The site addressed here, on the bleomycin resistance protein of Nostoc sp., posed a problem of mixed chemistry: nonpolar side chains lay among charged residues and loop backbone, so a binder had to cover the former without leaving polar groups buried and unpaired. All structures were computed rather than measured, and the effect of each replacement was inferred from a model's assessment of the predicted interface.

Target sequence: MWLTKVDHIQLTYPVEVEEKIVEFYTKILLLPEIEKPLSLKANRGKWYALDNMQLHISREQVKRISSKQHVCFVVTNLDQFKEYLLAYQIEIVPDKQPLKGCERFYIFDPAGNRLEIAKFTEV

Starting nanobody (VHH) sequence: EVQLVESGGGLVQPGGSLTLSCAASGFWFYAFRMAWYRQAPGKKRELVAYINVIDNTKYMKSVKGRFTISRDNAKNSVYLQMNSLRAEDTAVYYCAAKESYGKTEYWGQGTLVTVSS

Residues were numbered sequentially along each chain, not by an antibody scheme. Each mutant was made from, and compared with, the working design, meaning the best nanobody up to that point.

All told, the Ser100Ala mutant, altered in CDR3, was predicted to bind the target more weakly. Ser100 had rested against target Phe108 and shared a backbone hydrogen bond with target Glu91. The mutant could not be placed reliably, leaving the cause unresolved, and serine was retained.

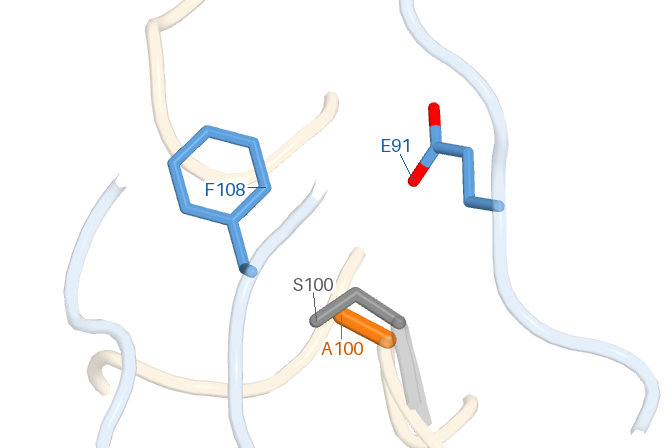
Ser100Ala beside target Glu91 and Phe108, with the old side chain in gray, the new one in orange and target residues in blue. In every panel, a dashed line is a polar contact in that particular model; some don't hold up in repeat predictions, and the text doesn't count them.

The binder bearing Tyr30Val in CDR1 was expected to hold the target less well than the working design. Tyr30 had lain against target Arg64, Ile65, Ser66 and Gly112 and hydrogen-bonded to the Ile65 backbone. No dependable complex emerged with valine, which may have been too short to span these loops.

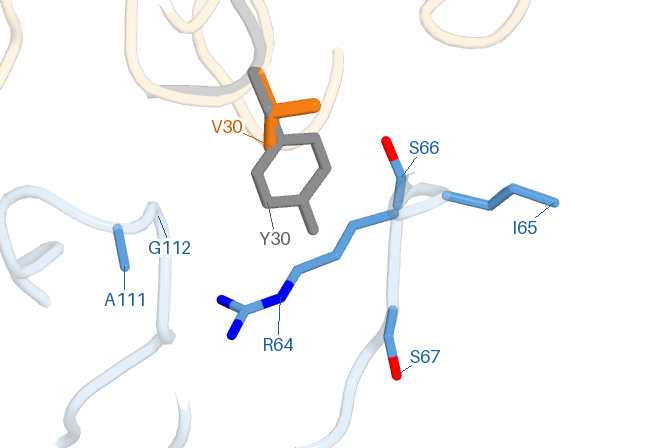
Tyr30Val with target Arg64, Ile65, Ser66 and Gly112.

Under Val53Leu in CDR2, predicted affinity went up. Valine had touched only target Phe108, whereas leucine also reached target Gly112 and formed a backbone hydrogen bond to target Ser66. Elsewhere, binder Arg33 gained a salt bridge with target Glu91. The longer nonpolar side chain probably filled this space better, and it was carried forward.

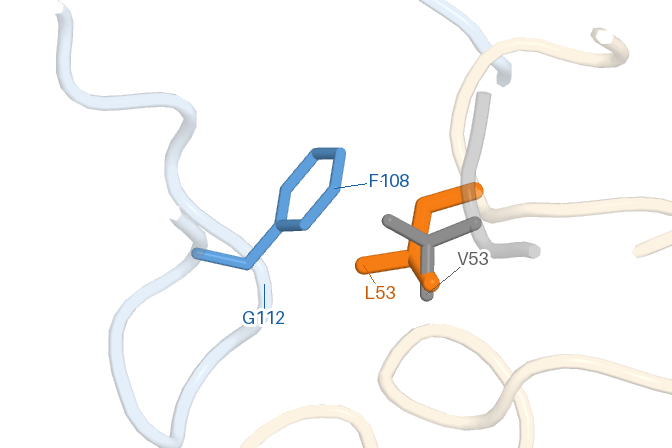
Val53Leu with target Phe108 and Gly112.

Leu53Gly gave a binder predicted to be poorer than the working design. Glycine offered no side chain to cover target Phe108 and Gly112, a plausible cause, although the mutant's position on the target was uncertain.

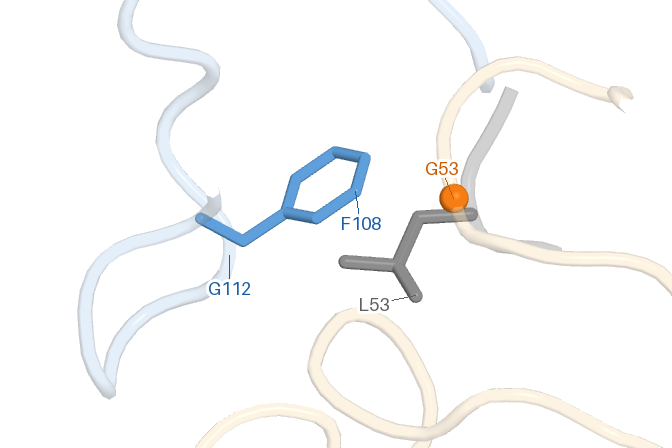
Leu53Gly with target Phe108 and Gly112.

The Ser100Phe mutant was computed to bind far more weakly. Serine had sat against target Phe108 and the backbone of target Glu91, where a phenyl ring may have found no room. No trustworthy arrangement was obtained to confirm such crowding.

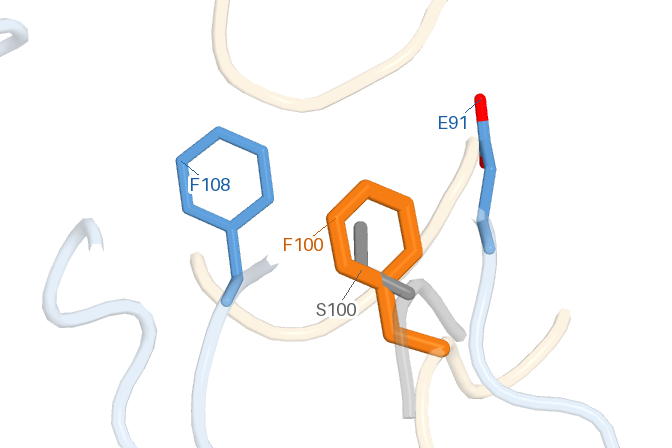
Ser100Phe with target Glu91 and Phe108.

The binder bearing Asn56Glu in CDR2 was predicted to hold the target better than the working design. Asparagine had made no persistent contact, whereas glutamate formed a salt bridge with target Lys96. Its added length and negative charge presumably allowed it to engage the lysine, and Glu56 joined Leu53 in the working design.

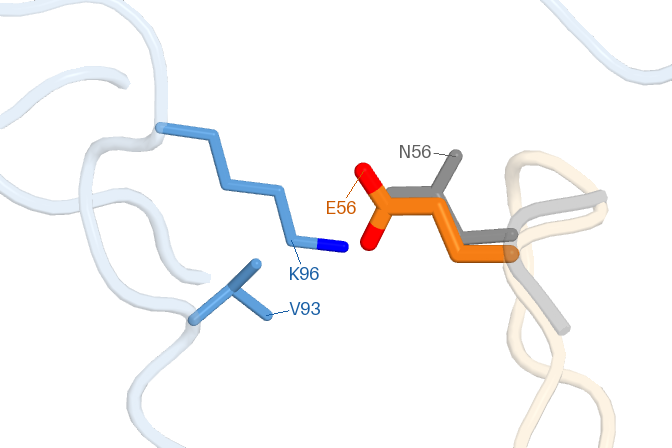
Asn56Glu with target Val93 and Lys96.

Under Tyr30Val, retested in this background, modelled affinity went down. Valine still met target Arg64 but lost the tyrosine's contacts with target Ile65 and Gly112 and its hydrogen bond to the Ile65 backbone, consistent with insufficient reach.

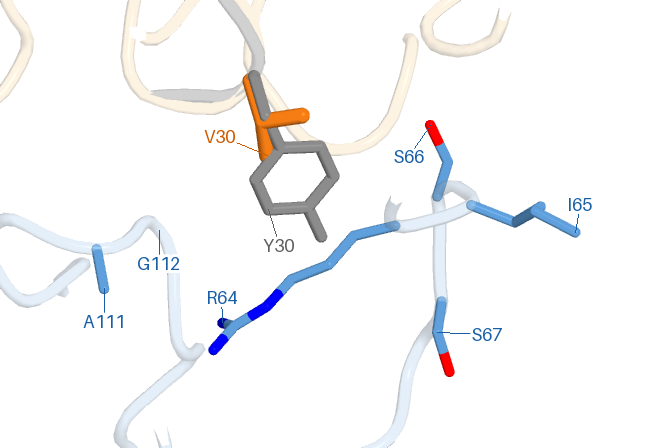
Tyr30Val with target Arg64, Ile65 and Gly112.

Ser100Ala, now alongside Leu53 and Glu56, gave a binder predicted to be far better than the working design. Alanine stayed against target Phe108 but gave up the serine's hydrogen bonds to target Glu91, whose backbone paired with that of binder Tyr101 instead. In CDR2, Ile54 gained contact with target Ser67, and Asp55 with target Ser66. Binder Tyr30 lost its packing and hydrogen bond with target Ile65, and binder Arg33 no longer lay against Glu91. The small side chain apparently let the loops settle differently, and its earlier unfavorable result suggested that the benefit depended on one or both CDR2 replacements. Ala100 was carried forward.

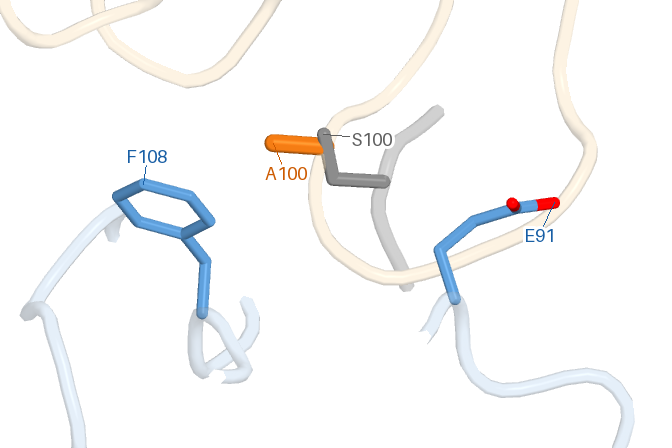
Ser100Ala with target Glu91 and Phe108.

All told, the Trp28Phe mutant, altered in CDR1, was expected to bind far more weakly. Phenylalanine preserved the tryptophan's contacts with target Pro14, Val17, Arg64 and Ala111 but, lacking the indole NH, lost the hydrogen bond to the Ala111 backbone. Binder Tyr30 regained its hold on target Ile65, while the Ile54, Asp55 and Tyr101 contacts that the binder had acquired with Ala100 disappeared. Both the smaller ring and the missing donor may have contributed.

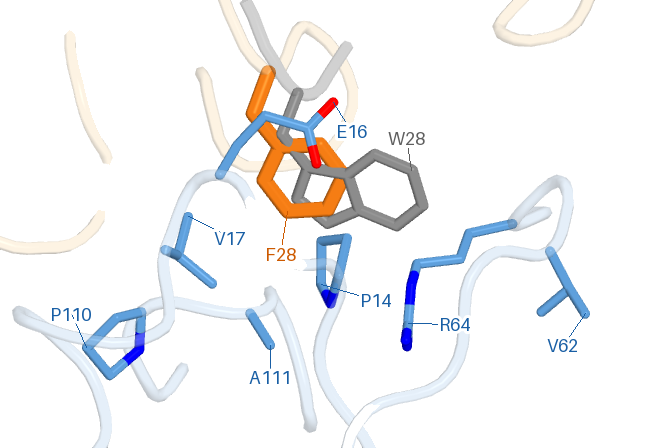
Trp28Phe with target Pro14, Val17, Arg64 and Ala111.

The binder bearing Arg33Tyr in CDR1 was predicted to hold the target far less well than the working design. Arginine had only grazed target Glu91, whereas tyrosine pressed against both Glu91 and Phe108. However, binder Tyr101 lost its backbone hydrogen bond with Glu91, and binder Lys103 its packing there. The ring may have disturbed CDR3, and removing a positive charge near the glutamate may have added to the cost.

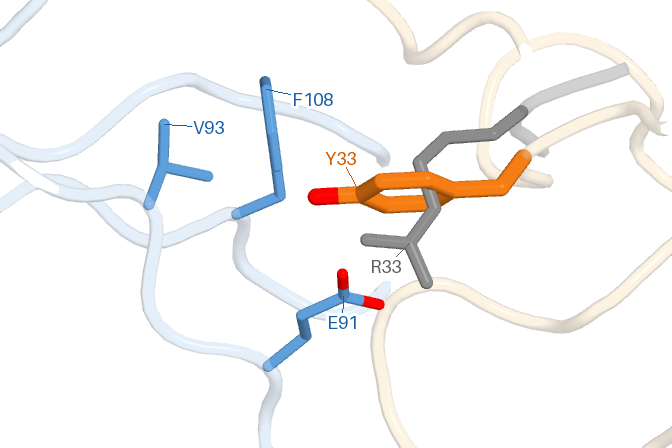
Arg33Tyr with target Glu91, Val93 and Phe108.

Under Glu99Asn in CDR3, computed affinity fell steeply. Glutamate had formed a salt bridge with target Lys20, which the shorter, neutral asparagine scarcely reached. Loss of this charge pair was the simplest explanation, although binder Ile54 and Asp55 also lost interactions.

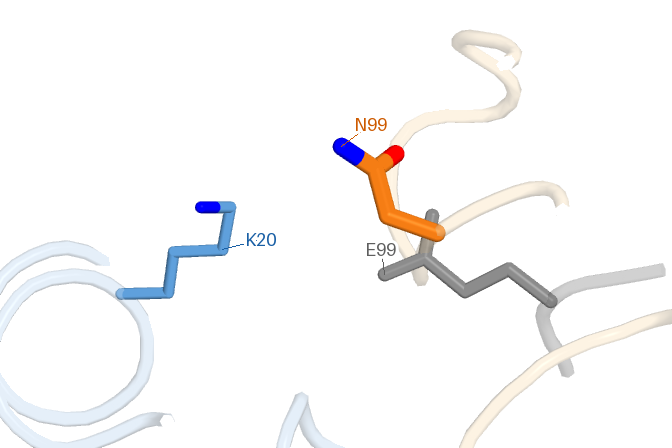
Glu99Asn with target Lys20.

Trp28Tyr yielded a binder expected to be far poorer than the working design. Tyrosine kept the contacts with target Pro14, Val17 and Ala111, including the hydrogen bond to the Ala111 backbone, and exchanged packing against target Arg64 for a hydrogen bond. The binder contacts acquired with Ala100 were again lost. A donor alone therefore seemed insufficient, pointing to the size and shape of the indole.

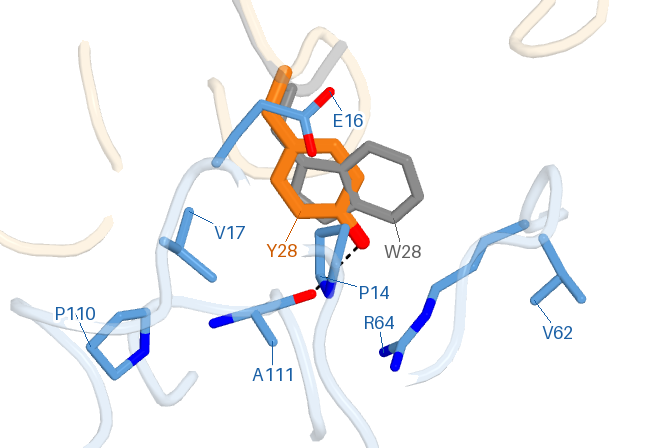
Trp28Tyr with target Pro14, Val17, Arg64 and Ala111.

The Asp55Lys mutant, altered in CDR2, was predicted to bind far more weakly. Lysine still touched target Ser66 but lacked the aspartate's hydrogen bond to it, and binder Tyr101 lost its backbone pairing with target Glu91. A positive charge may also have been ill suited to a target loop carrying Lys63, Arg64 and Lys68.

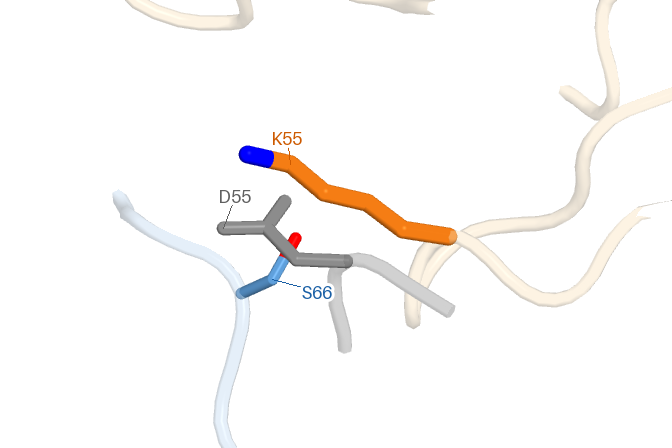
Asp55Lys with target Ser66.

The binder bearing Tyr30Phe was modelled as holding the target far less well than the working design. Phenylalanine retained the contacts with target Arg64 and Gly112 and added one with target Ile65. Because Tyr30 made no hydrogen bond to the target in this background, the local contacts did not explain the result. The cost may have been indirect, since the contacts acquired with Ala100 vanished here too.

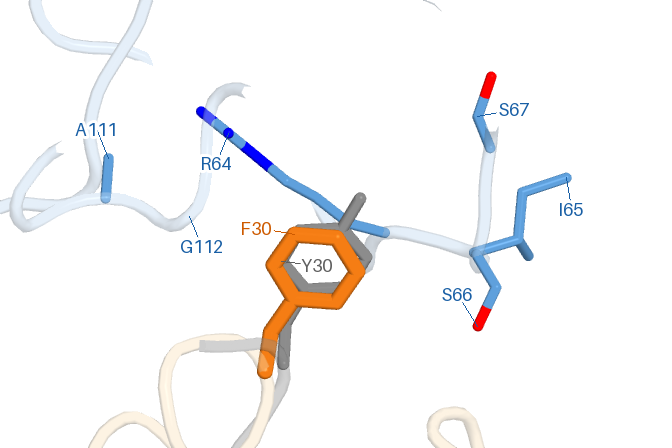
Tyr30Phe with target Arg64, Ile65 and Gly112.

Under Tyr30Val, now in the presence of Ala100, predicted affinity dropped sharply. Where tyrosine had rested on target Arg64 and Gly112, valine merely brushed Arg64 and Ala111, and binder Trp28 also lost its packing against Arg64. The tyrosine may thus have helped to seat its CDR1 neighbor.

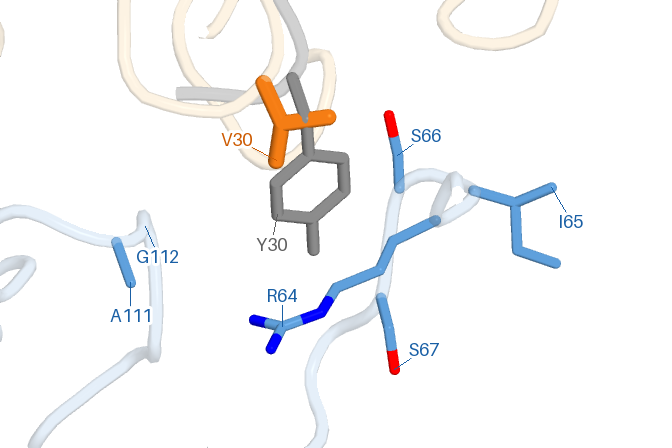
Tyr30Val with target Arg64, Ala111 and Gly112.

Tyr30Pro gave a binder computed to be far poorer than the working design. Proline kept contact with target Arg64 but not Gly112, and binder Tyr101 and Lys103 lost interactions with target Glu91. Its compact ring probably could not cover the same surface and may have constrained CDR1.

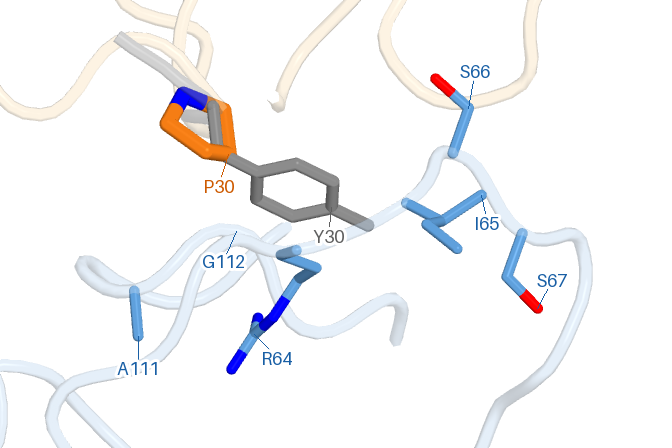
Tyr30Pro with target Arg64 and Gly112.

The Leu53Thr mutant was predicted to bind far more weakly. Leucine had covered target Phe108 and Gly112, with a backbone hydrogen bond to target Ser66. No reliable placement was found for the mutant, but a shorter, polar side chain was plausibly a poor match for the phenyl ring.

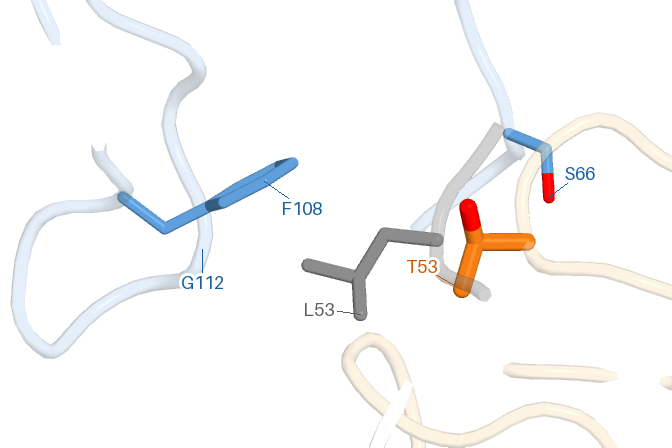
Leu53Thr with target Ser66, Phe108 and Gly112.

The best design overall carried Val53Leu, Asn56Glu and Ser100Ala. It was predicted to bind far better than the starting nanobody, and its interface was modelled with confidence.

Final sequence: EVQLVESGGGLVQPGGSLTLSCAASGFWFYAFRMAWYRQAPGKKRELVAYINLIDETKYMKSVKGRFTISRDNAKNSVYLQMNSLRAEDTAVYYCAAKEAYGKTEYWGQGTLVTVSS

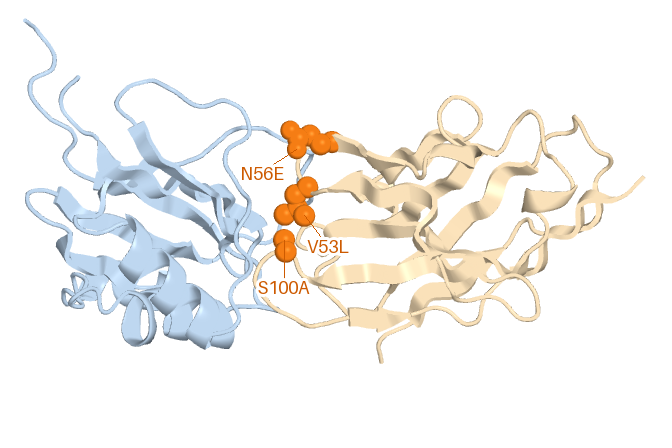
The final complex, with the target in pale blue, the binder in pale orange and the side chains that differ from the start as orange spheres.

Taken together, the predictions favored a binder with tryptophan at position 28, against target Pro14, Val17, Arg64 and Ala111, and tyrosine at 30, against target Arg64 and Gly112. Around target Phe108 they favored leucine at 53 and alanine at 100, the latter only once Leu53 and Glu56 were present. Acidic side chains were preferred at 55, 56 and 99, facing target Ser66, Lys96 and Lys20, respectively. Binder Ile54, Tyr101 and Lys103 also supported the modelled interface but were not varied. The predictions argued against smaller aromatic rings at 28, phenylalanine, valine or proline at 30, an aromatic ring at 33 or 100, a short or polar residue at 53, charge reversal at 55 and loss of the negative charge at 99.